Engineer: The target is glutaredoxin from an Acidobacteriota bacterium: MSSELKQQVEDLIVNNPVHVFMKGTPEWPQCGFSKATCDALRSIDVQFTATNVLEDLDDYRATLLDVAAWPTIPQVFIGGDFVGGCDIVLEMLRNGELEEKIGALTEE

The starting antibody Fv, numbered sequentially along each chain, is: VH: EVQLQESGPSLVKPSQTLSLTCSVTGDSITDDYWSWIRKFPGNKLEYMGYITDDGYSLYHPSLKSRISITRDTSKNQYYLQLNSVTTEDTATYYCARYTGDYWGQGTSVTVSS VL: DIVLTQSPATLSVTPGDSVSLSCRASQSVSTFLHWYQQKSHESPRLLIKYADQLESGIPSRFSGSGSGTDFTLSINSVETEDFGMYFCQQTISPIPTFGGGTKLEIK

Co-folded model of the target and the binder:
């Protein structure tokens, strides 16, 4: 795991209100889990930024495991907080917690 | 319809390696996460680990030193290898889809000299 | 590790009784708590996902409730085919874990 990559990942998390590490891009997702995660965010009109981890998958996975203690892709960060992967985000959409977490960003 | 079936030996000697195969039909193993779970005598379940859609394996910390979960996508199979078994590893072993909606029938493994 | 404590360990009932099985988590699992049934010589069967969602094909006498640390599986009017083991499972951590189980047996 590169200390340079870890810093880049941490900067992406801190500097972007909603950030998704995914396989592919939001326009061209490369797996069903990444697609479903993007679809969930879009369904509540959330603006988000994304990192395509496929070019350096092993390095990104090791770095994200160190940063968030979560081994799978995609990973969603909201307000600097790790939220979860696809299954967690989809359940948070269903139970209303996703909208609450997003709404908390506009609170001051 | 998704179906899973375990195969492998029913008897393994202590200190040997337990090797099991899960054969999956009705779904590609590259489209989901796939688990190994075991049930001990006394009706206790242990989640052993899983392999992701892109082939990354994660293991229960208590097993991490001696477990391996791998796959062969061309055969649509994934595998459990448990090294250095003891009688404490006697259990029924299940393969299952990570979401818990499909399970194999289970295979009974006895570790005995 | 998140520890799931199920109680009681054994519950003896007569068919037709209504029962509740408890699962308590050592820390919050939000709604990421699932319930399984396992009868003798059968594989586990998913009953309830995400605390309260009934799995397709499961009889409506089964229901789930709870969030955070305290969860309940309810069986309204137990049928003879319902006897067996019941397990809760959390999936909020990277490695899921199971509770110790509750045995539902005929009185």
């Amino acid at each position: 795991m590169s200390s340079e990559l870890k810093q880049q990942v941490e900067d992406l998390i801190v500097n972007n209100p909603v950030h998704v590490f995914m396989k592919g891009t939001p326009e061209w997702p490369q797996c069903g889990f990444s697609k479903a995660t993007c679809d969930a965010l879009r369904s509540i009109d959330v603006q988000f930024t994304a990192t395509n981890v496929l070019e350096d998958l092993d390095d990104y996975r090791a770095t994200l495991l160190d940063v968030a203690a979560w081994p799978t892709i995609p990973q969603v960060f909201i307000g600097g907080d790790f939220v979860g992967g696809c299954d967690i985000v989809l359940e948070m959409l269903r139970n209303g917690e996703l909208e609450e977490k997003i709404g908390a960003l506009t609170e001051e | 319809e998704v179906q899973l079936q375990e195969s492998g030996p029913s008897l393994v000697k202590p200190s040997q390696t337990l090797s099991l195969t899960c054969s999956v039909t009705g779904d590609s193993i590259t489209d989901d996460y796939w688990s190994w779970i075991r049930k001990f005598p006394g009706n206790k379940l242990e989640y052993m680990g899983y392999i992701t859609d892109d082939g990354y394996s994660l293991y229960h910390p208590s097993l991490k030193s001696r477990i391996s979960i791998t796959r062969d996508t061309s055969k649509n199979q994934y595998y459990l290898q448990l090294n250095s078994v003891t009688t404490e590893d006697t259990a029924t072993y299940y393969c299952a889809r990570y979401t818990g909606d499909y399970w194999g029938q289970g295979t009974s493994v006895t570790v005995s000299s | 590790d998140i520890v799931l404590t199920q109680s009681p360990a054994t519950l003896s009932v007569t068919p037709g009784d209504s029962v509740s099985l408890s699962c308590r988590a050592s820390q919050s699992v939000s709604t990421f708590l699932h319930w399984y049934q396992q009868k003798s010589h059968e594989s586990p069967r998913l009953l309830i996902k995400y605390a309260d969602q009934l799995e397709s094909g499961i009889p409506s006498r089964f229901s789930g409730s709870g969030s955070g640390t305290d969860f309940t599986l309810s069986i309204n009017s137990v049928e003879t085919e319902d006897f067996g083991m019941y397990f809760c499972q959390q999936t909020i951590s990277p490695i899921p874990t199971f509770g110790g189980g509750t045995k539902l047996e005929i009185k």

Analyst: Every structure and outcome here is predicted from modeled complexes rather than measured.

Engineer: What does light-chain I92M do?

Analyst: It ranks worse, so the starting design remains the reference. Ile92 grazes target Trp70 and Ile88, while methionine brushes only Trp70. Hydrogen bonds from light-chain Ser30 to target Glu97 and from light-chain Thr31 to target Asn95 also disappear, which may be the greater cost.

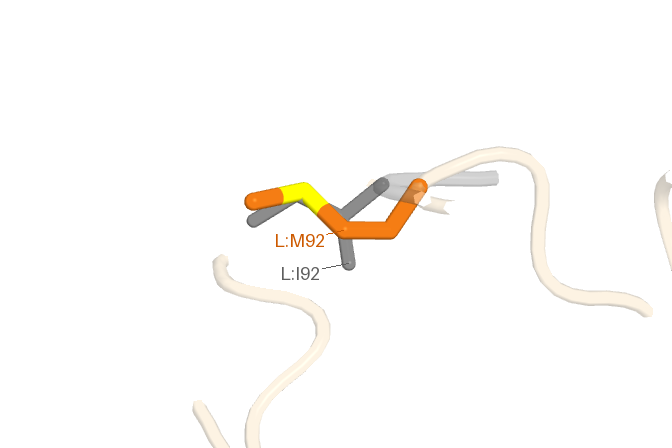
Light-chain I92M, with the old side chain gray and the new one orange; target residues, otherwise blue, are too distant to appear. Here and below, any dashes link polar atoms that lie close in one sampled model; only those that persist from model to model count as bonds in the text.

Engineer: How does heavy-chain T52D fare?

Analyst: Predicted binding is much weaker. Thr52, in CDR-H2, lightly touches target Thr72, and the mutant cannot be placed reliably. Another negative charge beside heavy-chain Asp53 and Asp54 may be hard to accommodate.

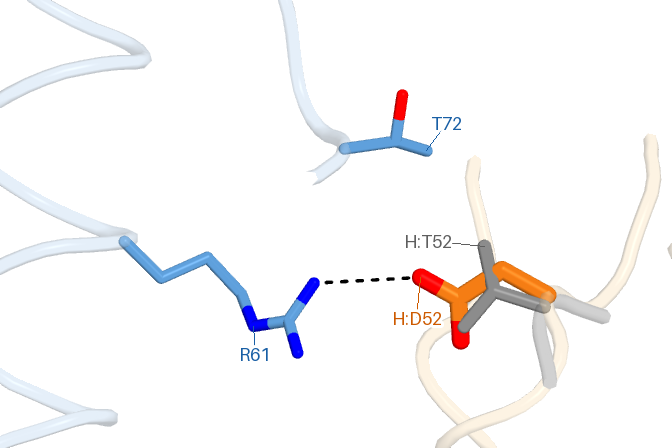
Heavy-chain T52D with target Arg61 and Thr72.

Engineer: And heavy-chain Y56D?

Analyst: It ranks far worse. The tyrosine ring rests against target Arg61 and Pro71, and a short, charged aspartate probably cannot replace that broad surface. The mutant's pose is too uncertain to assign contacts.

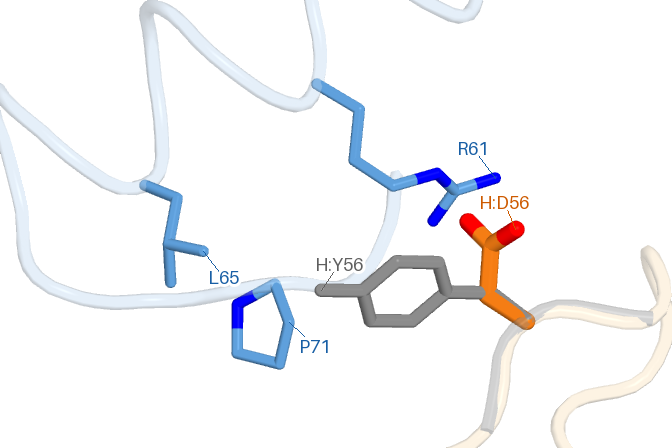
Heavy-chain Y56D overlaid on the reference pose, with target Arg61, Leu65 and Pro71.

Engineer: What about heavy-chain Y56G?

Analyst: That is also predicted to be strongly deleterious, again without a dependable pose. Glycine has no side chain to lay against target Arg61 and Pro71, suggesting that losing the ring is costly even without an added charge.

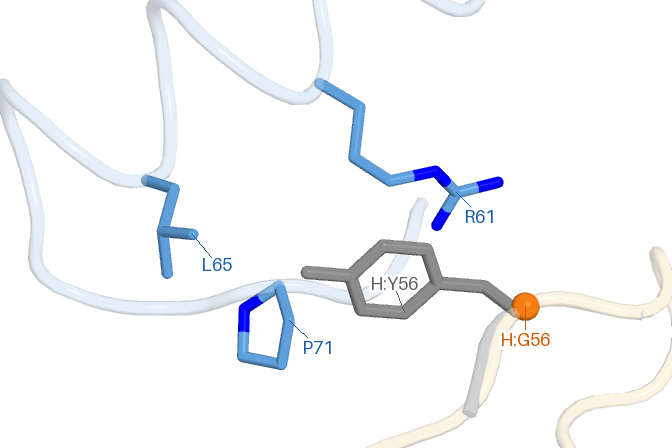
Heavy-chain Y56G overlaid on the reference pose, with target Arg61, Leu65 and Pro71.

Engineer: What happens with light-chain P94M?

Analyst: It is predicted to be neutral and is not kept. Proline and methionine both lie against target Trp70 and Pro71, so either nonpolar side chain seems to serve at this CDR-L3 position.

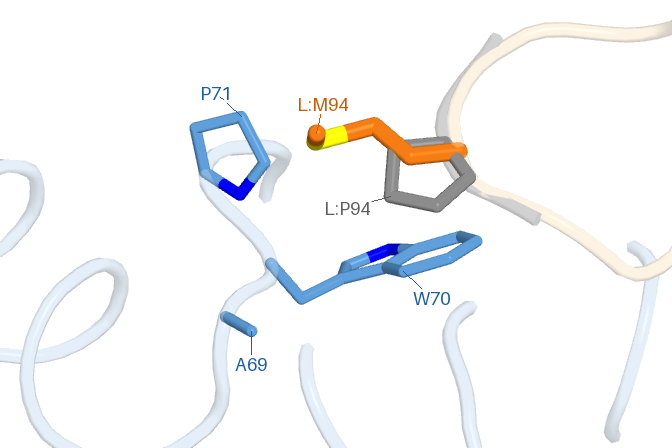
Light-chain P94M with target Ala69, Trp70 and Pro71.

Engineer: How about light-chain V29I?

Analyst: Predicted binding is much stronger, and this mutant becomes the reference. Neither residue makes steady contact with the target, so the contacts do not explain the gain. The extra methyl group might help settle CDR-L1, whose next residues do meet the target.

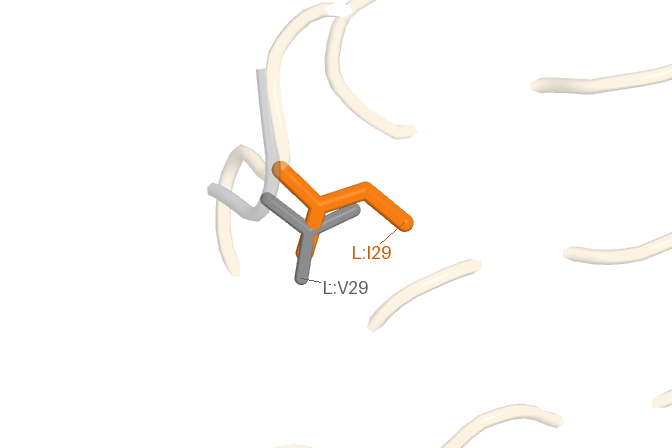
Light-chain V29I, with no target residue near enough to show.

Engineer: What does heavy-chain L58V do on that background?

Analyst: It ranks better and is carried forward. Valine keeps leucine's contact with target Pro71. Nearby, heavy-chain Tyr50 gains packing against target Thr72, while heavy-chain Asp54 loses packing against target Lys23. The shorter side chain may let the target loop sit closer to that tyrosine.

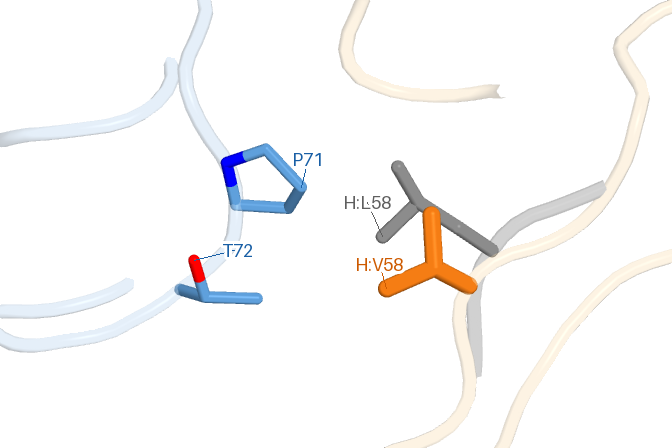
Heavy-chain L58V with target Pro71 and Thr72.

Engineer: And next door, heavy-chain S57A?

Analyst: Predicted binding is essentially unchanged, so serine stays. Neither residue consistently reaches the target, and the hydroxyl appears to matter little.

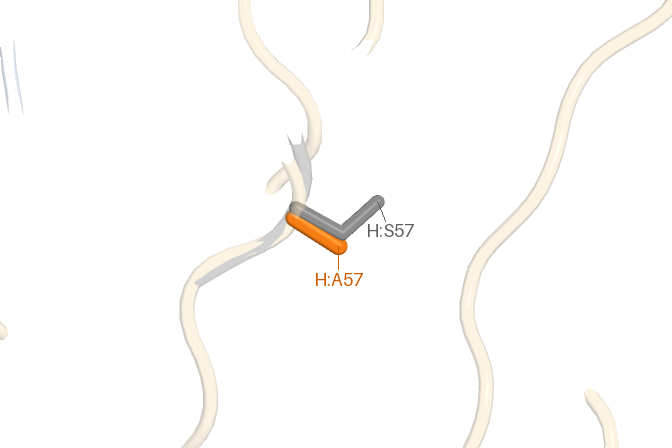
Heavy-chain S57A, with no target residue near enough to show.

Engineer: How does light-chain S30G compare?

Analyst: It ranks worse than the reference. Glycine gives up serine's hydrogen bond to target Glu97, and light-chain Thr31 loses its bond to target Asn95. Light-chain Ile92 now sits against target Ile88, but that apparently does not make up for the lost polar contacts.

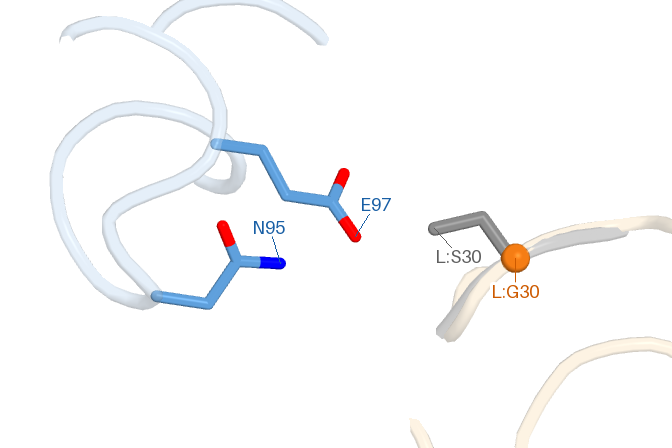
Light-chain S30G with target Asn95 and Glu97.

Engineer: What about light-chain F32M?

Analyst: The mutation is predicted to be beneficial and joins the reference. Phenylalanine contacts Ile88 and Glu91 on a target helix, and methionine keeps both while reaching target Asp87. Light-chain Ser30 also gains a hydrogen bond to target Asn95, and light-chain Thr31 gains packing against target Glu91. A flexible side chain may follow the helix surface more closely than a rigid ring.

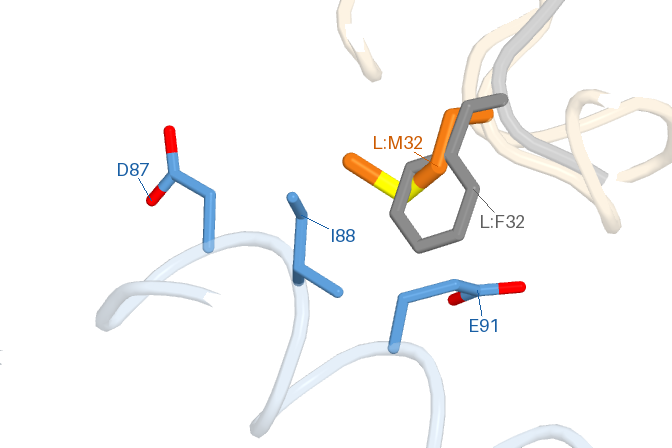
Light-chain F32M with target Asp87, Ile88 and Glu91.

Engineer: What comes of light-chain Q53G?

Analyst: It ranks about the same and is not adopted. The CDR-L2 glutamine leans on target Arg94, whereas glycine has no lasting contact, and light-chain Met32 slips away from target Asp87. Neither lost contact seems essential.

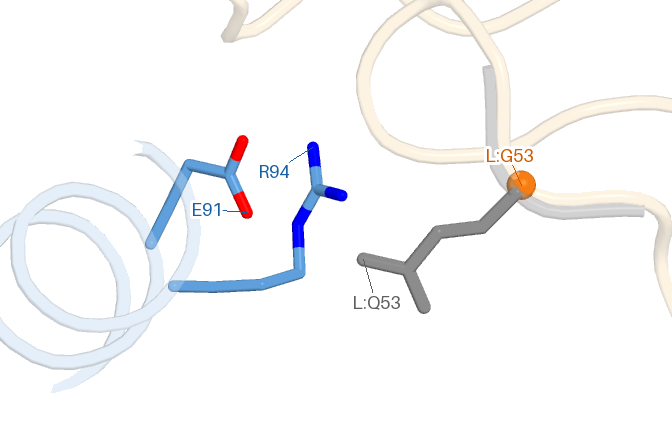
Light-chain Q53G with target Glu91 and Arg94.

Engineer: And light-chain M32I?

Analyst: That is predicted to be neutral, so methionine remains. Isoleucine still covers target Ile88 and Glu91 but misses Asp87, and light-chain Thr31 loses its packing against target Glu91. Those extra contacts are therefore unlikely to explain methionine's advantage over phenylalanine on their own. Being nonpolar without a ring may matter more.

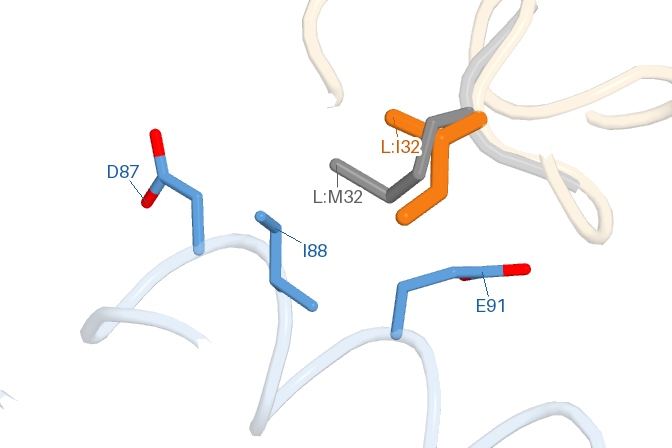
Light-chain M32I with target Asp87, Ile88 and Glu91.

Engineer: How does light-chain M32Y fare?

Analyst: Predicted binding is weaker. Tyrosine keeps the packing against target Ile88 and Glu91 and adds hydrogen bonds to the backbone of target Ile88 and Met92. It loses the same contacts as isoleucine, so the bulky ring is the likelier problem, and the new bonds apparently do not offset it.

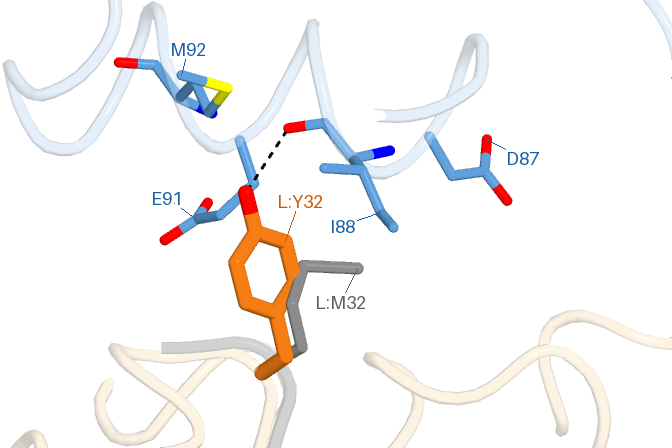
Light-chain M32Y with target Asp87, Ile88, Glu91 and Met92.

Engineer: What does light-chain T31L do?

Analyst: It ranks far worse. Threonine hydrogen-bonds to target Glu91 and Asn95 and nestles against that glutamate. Leucine has no hydroxyl and merely rests on the asparagine. Light-chain Ser30 also loses its bonds to target Asn95 and Glu97, and heavy-chain Tyr56 loses its packing against target Pro71. This suggests that the small polar residue helps seat the whole binder.

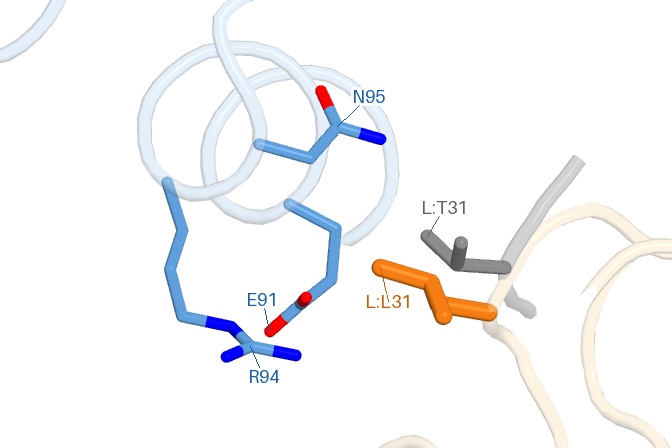
Light-chain T31L with target Glu91, Arg94 and Asn95.

Engineer: How about heavy-chain T52G?

Analyst: The ranking hardly moves, and threonine stays. Its faint contact with target Thr72 vanishes at no evident cost. The earlier penalty for aspartate here thus probably comes from what aspartate introduces rather than from removing threonine.

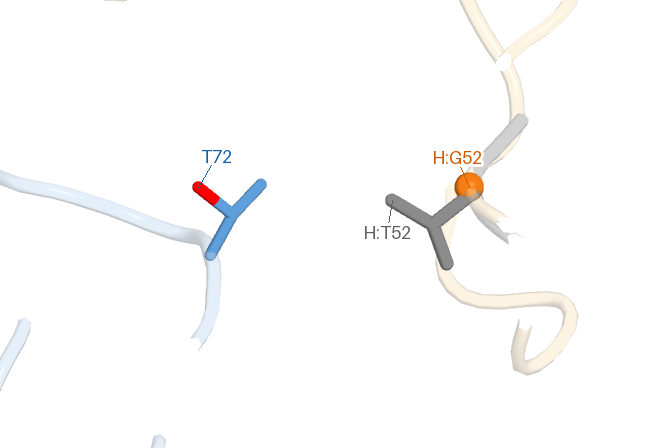
Heavy-chain T52G with target Thr72.

Engineer: What happens with heavy-chain Y56N?

Analyst: It is predicted to be strongly deleterious. Asparagine still touches target Arg61, but trades packing against target Pro71 for a hydrogen bond to its backbone. That bond seems a poor substitute for an aromatic face against the proline.

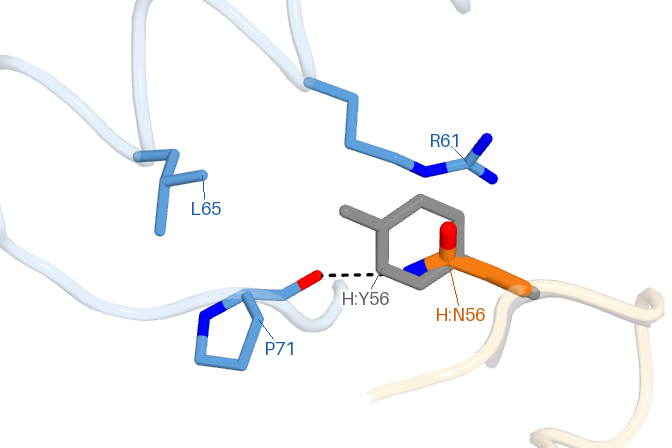
Heavy-chain Y56N with target Arg61, Leu65 and Pro71.

Engineer: And heavy-chain Y56F?

Analyst: It ranks about level with the reference, which keeps tyrosine. Phenylalanine preserves the packing against both target Arg61 and Pro71, pointing to the ring as the useful part and the hydroxyl as dispensable.

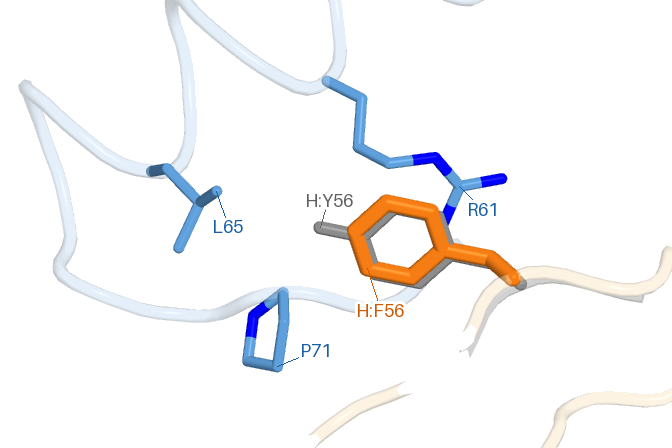
Heavy-chain Y56F with target Arg61, Leu65 and Pro71.

Engineer: What about heavy-chain Y56E?

Analyst: Predicted binding is much weaker. Glutamate lies along target Arg61 and even forms a salt bridge with it, but loses the contact with target Pro71. Complementary charge apparently cannot replace a ring that spans both residues.

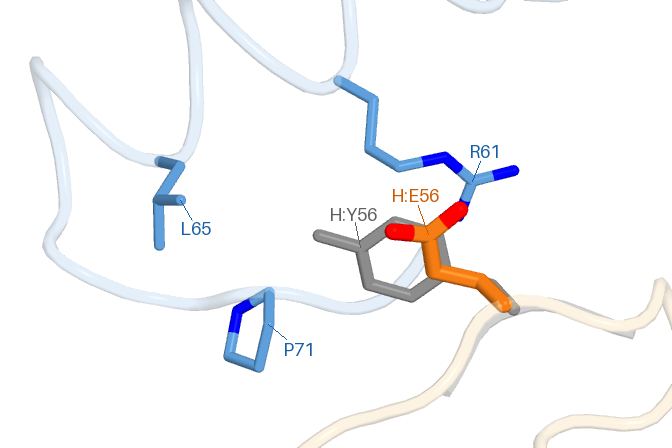
Heavy-chain Y56E with target Arg61, Leu65 and Pro71.

Engineer: Which design ranks best overall?

Analyst: The one with light-chain V29I + heavy-chain L58V + light-chain F32M. It ranks far better than the start, and its interface is confidently predicted. Its sequence is: VH: EVQLQESGPSLVKPSQTLSLTCSVTGDSITDDYWSWIRKFPGNKLEYMGYITDDGYSVYHPSLKSRISITRDTSKNQYYLQLNSVTTEDTATYYCARYTGDYWGQGTSVTVSS VL: DIVLTQSPATLSVTPGDSVSLSCRASQSISTMLHWYQQKSHESPRLLIKYADQLESGIPSRFSGSGSGTDFTLSINSVETEDFGMYFCQQTISPIPTFGGGTKLEIK

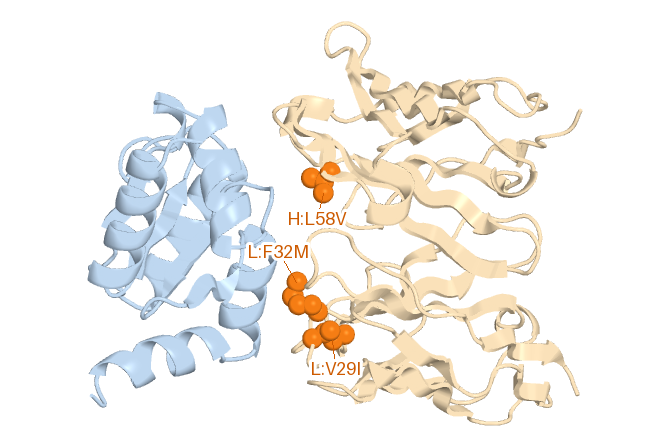
The final complex, with the target pale blue, the binder pale orange and the mutated side chains as orange spheres.

Engineer: What does this target want from a binder?

Analyst: On the heavy chain, the predictions favor tyrosine or phenylalanine at position 56, spanning target Arg61 and Pro71, and the compact valine over leucine at 58. Around these, heavy-chain Asp53 and Asp54 form modeled salt bridges with target Lys23, the latter also with target Arg61, while heavy-chain Tyr33 covers target Phe33 and Thr72. No mutant tests those binder residues directly.

On the light chain, the predictions favor isoleucine at 29, small hydrogen-bonding residues at 30 and 31 facing target Glu91, Asn95 and Glu97, and methionine or isoleucine at 32 against target Ile88. Light-chain position 94 accepts proline or methionine, and light-chain Asp52, also untested, pairs with target Arg94.

They disfavor removing the ring at heavy-chain 56, even in exchange for a hydrogen bond or salt bridge, and placing aspartate at heavy-chain 52. On the light chain, they argue against losing the hydroxyl side chains at 30 and 31, an aromatic ring at 32, and methionine at 92.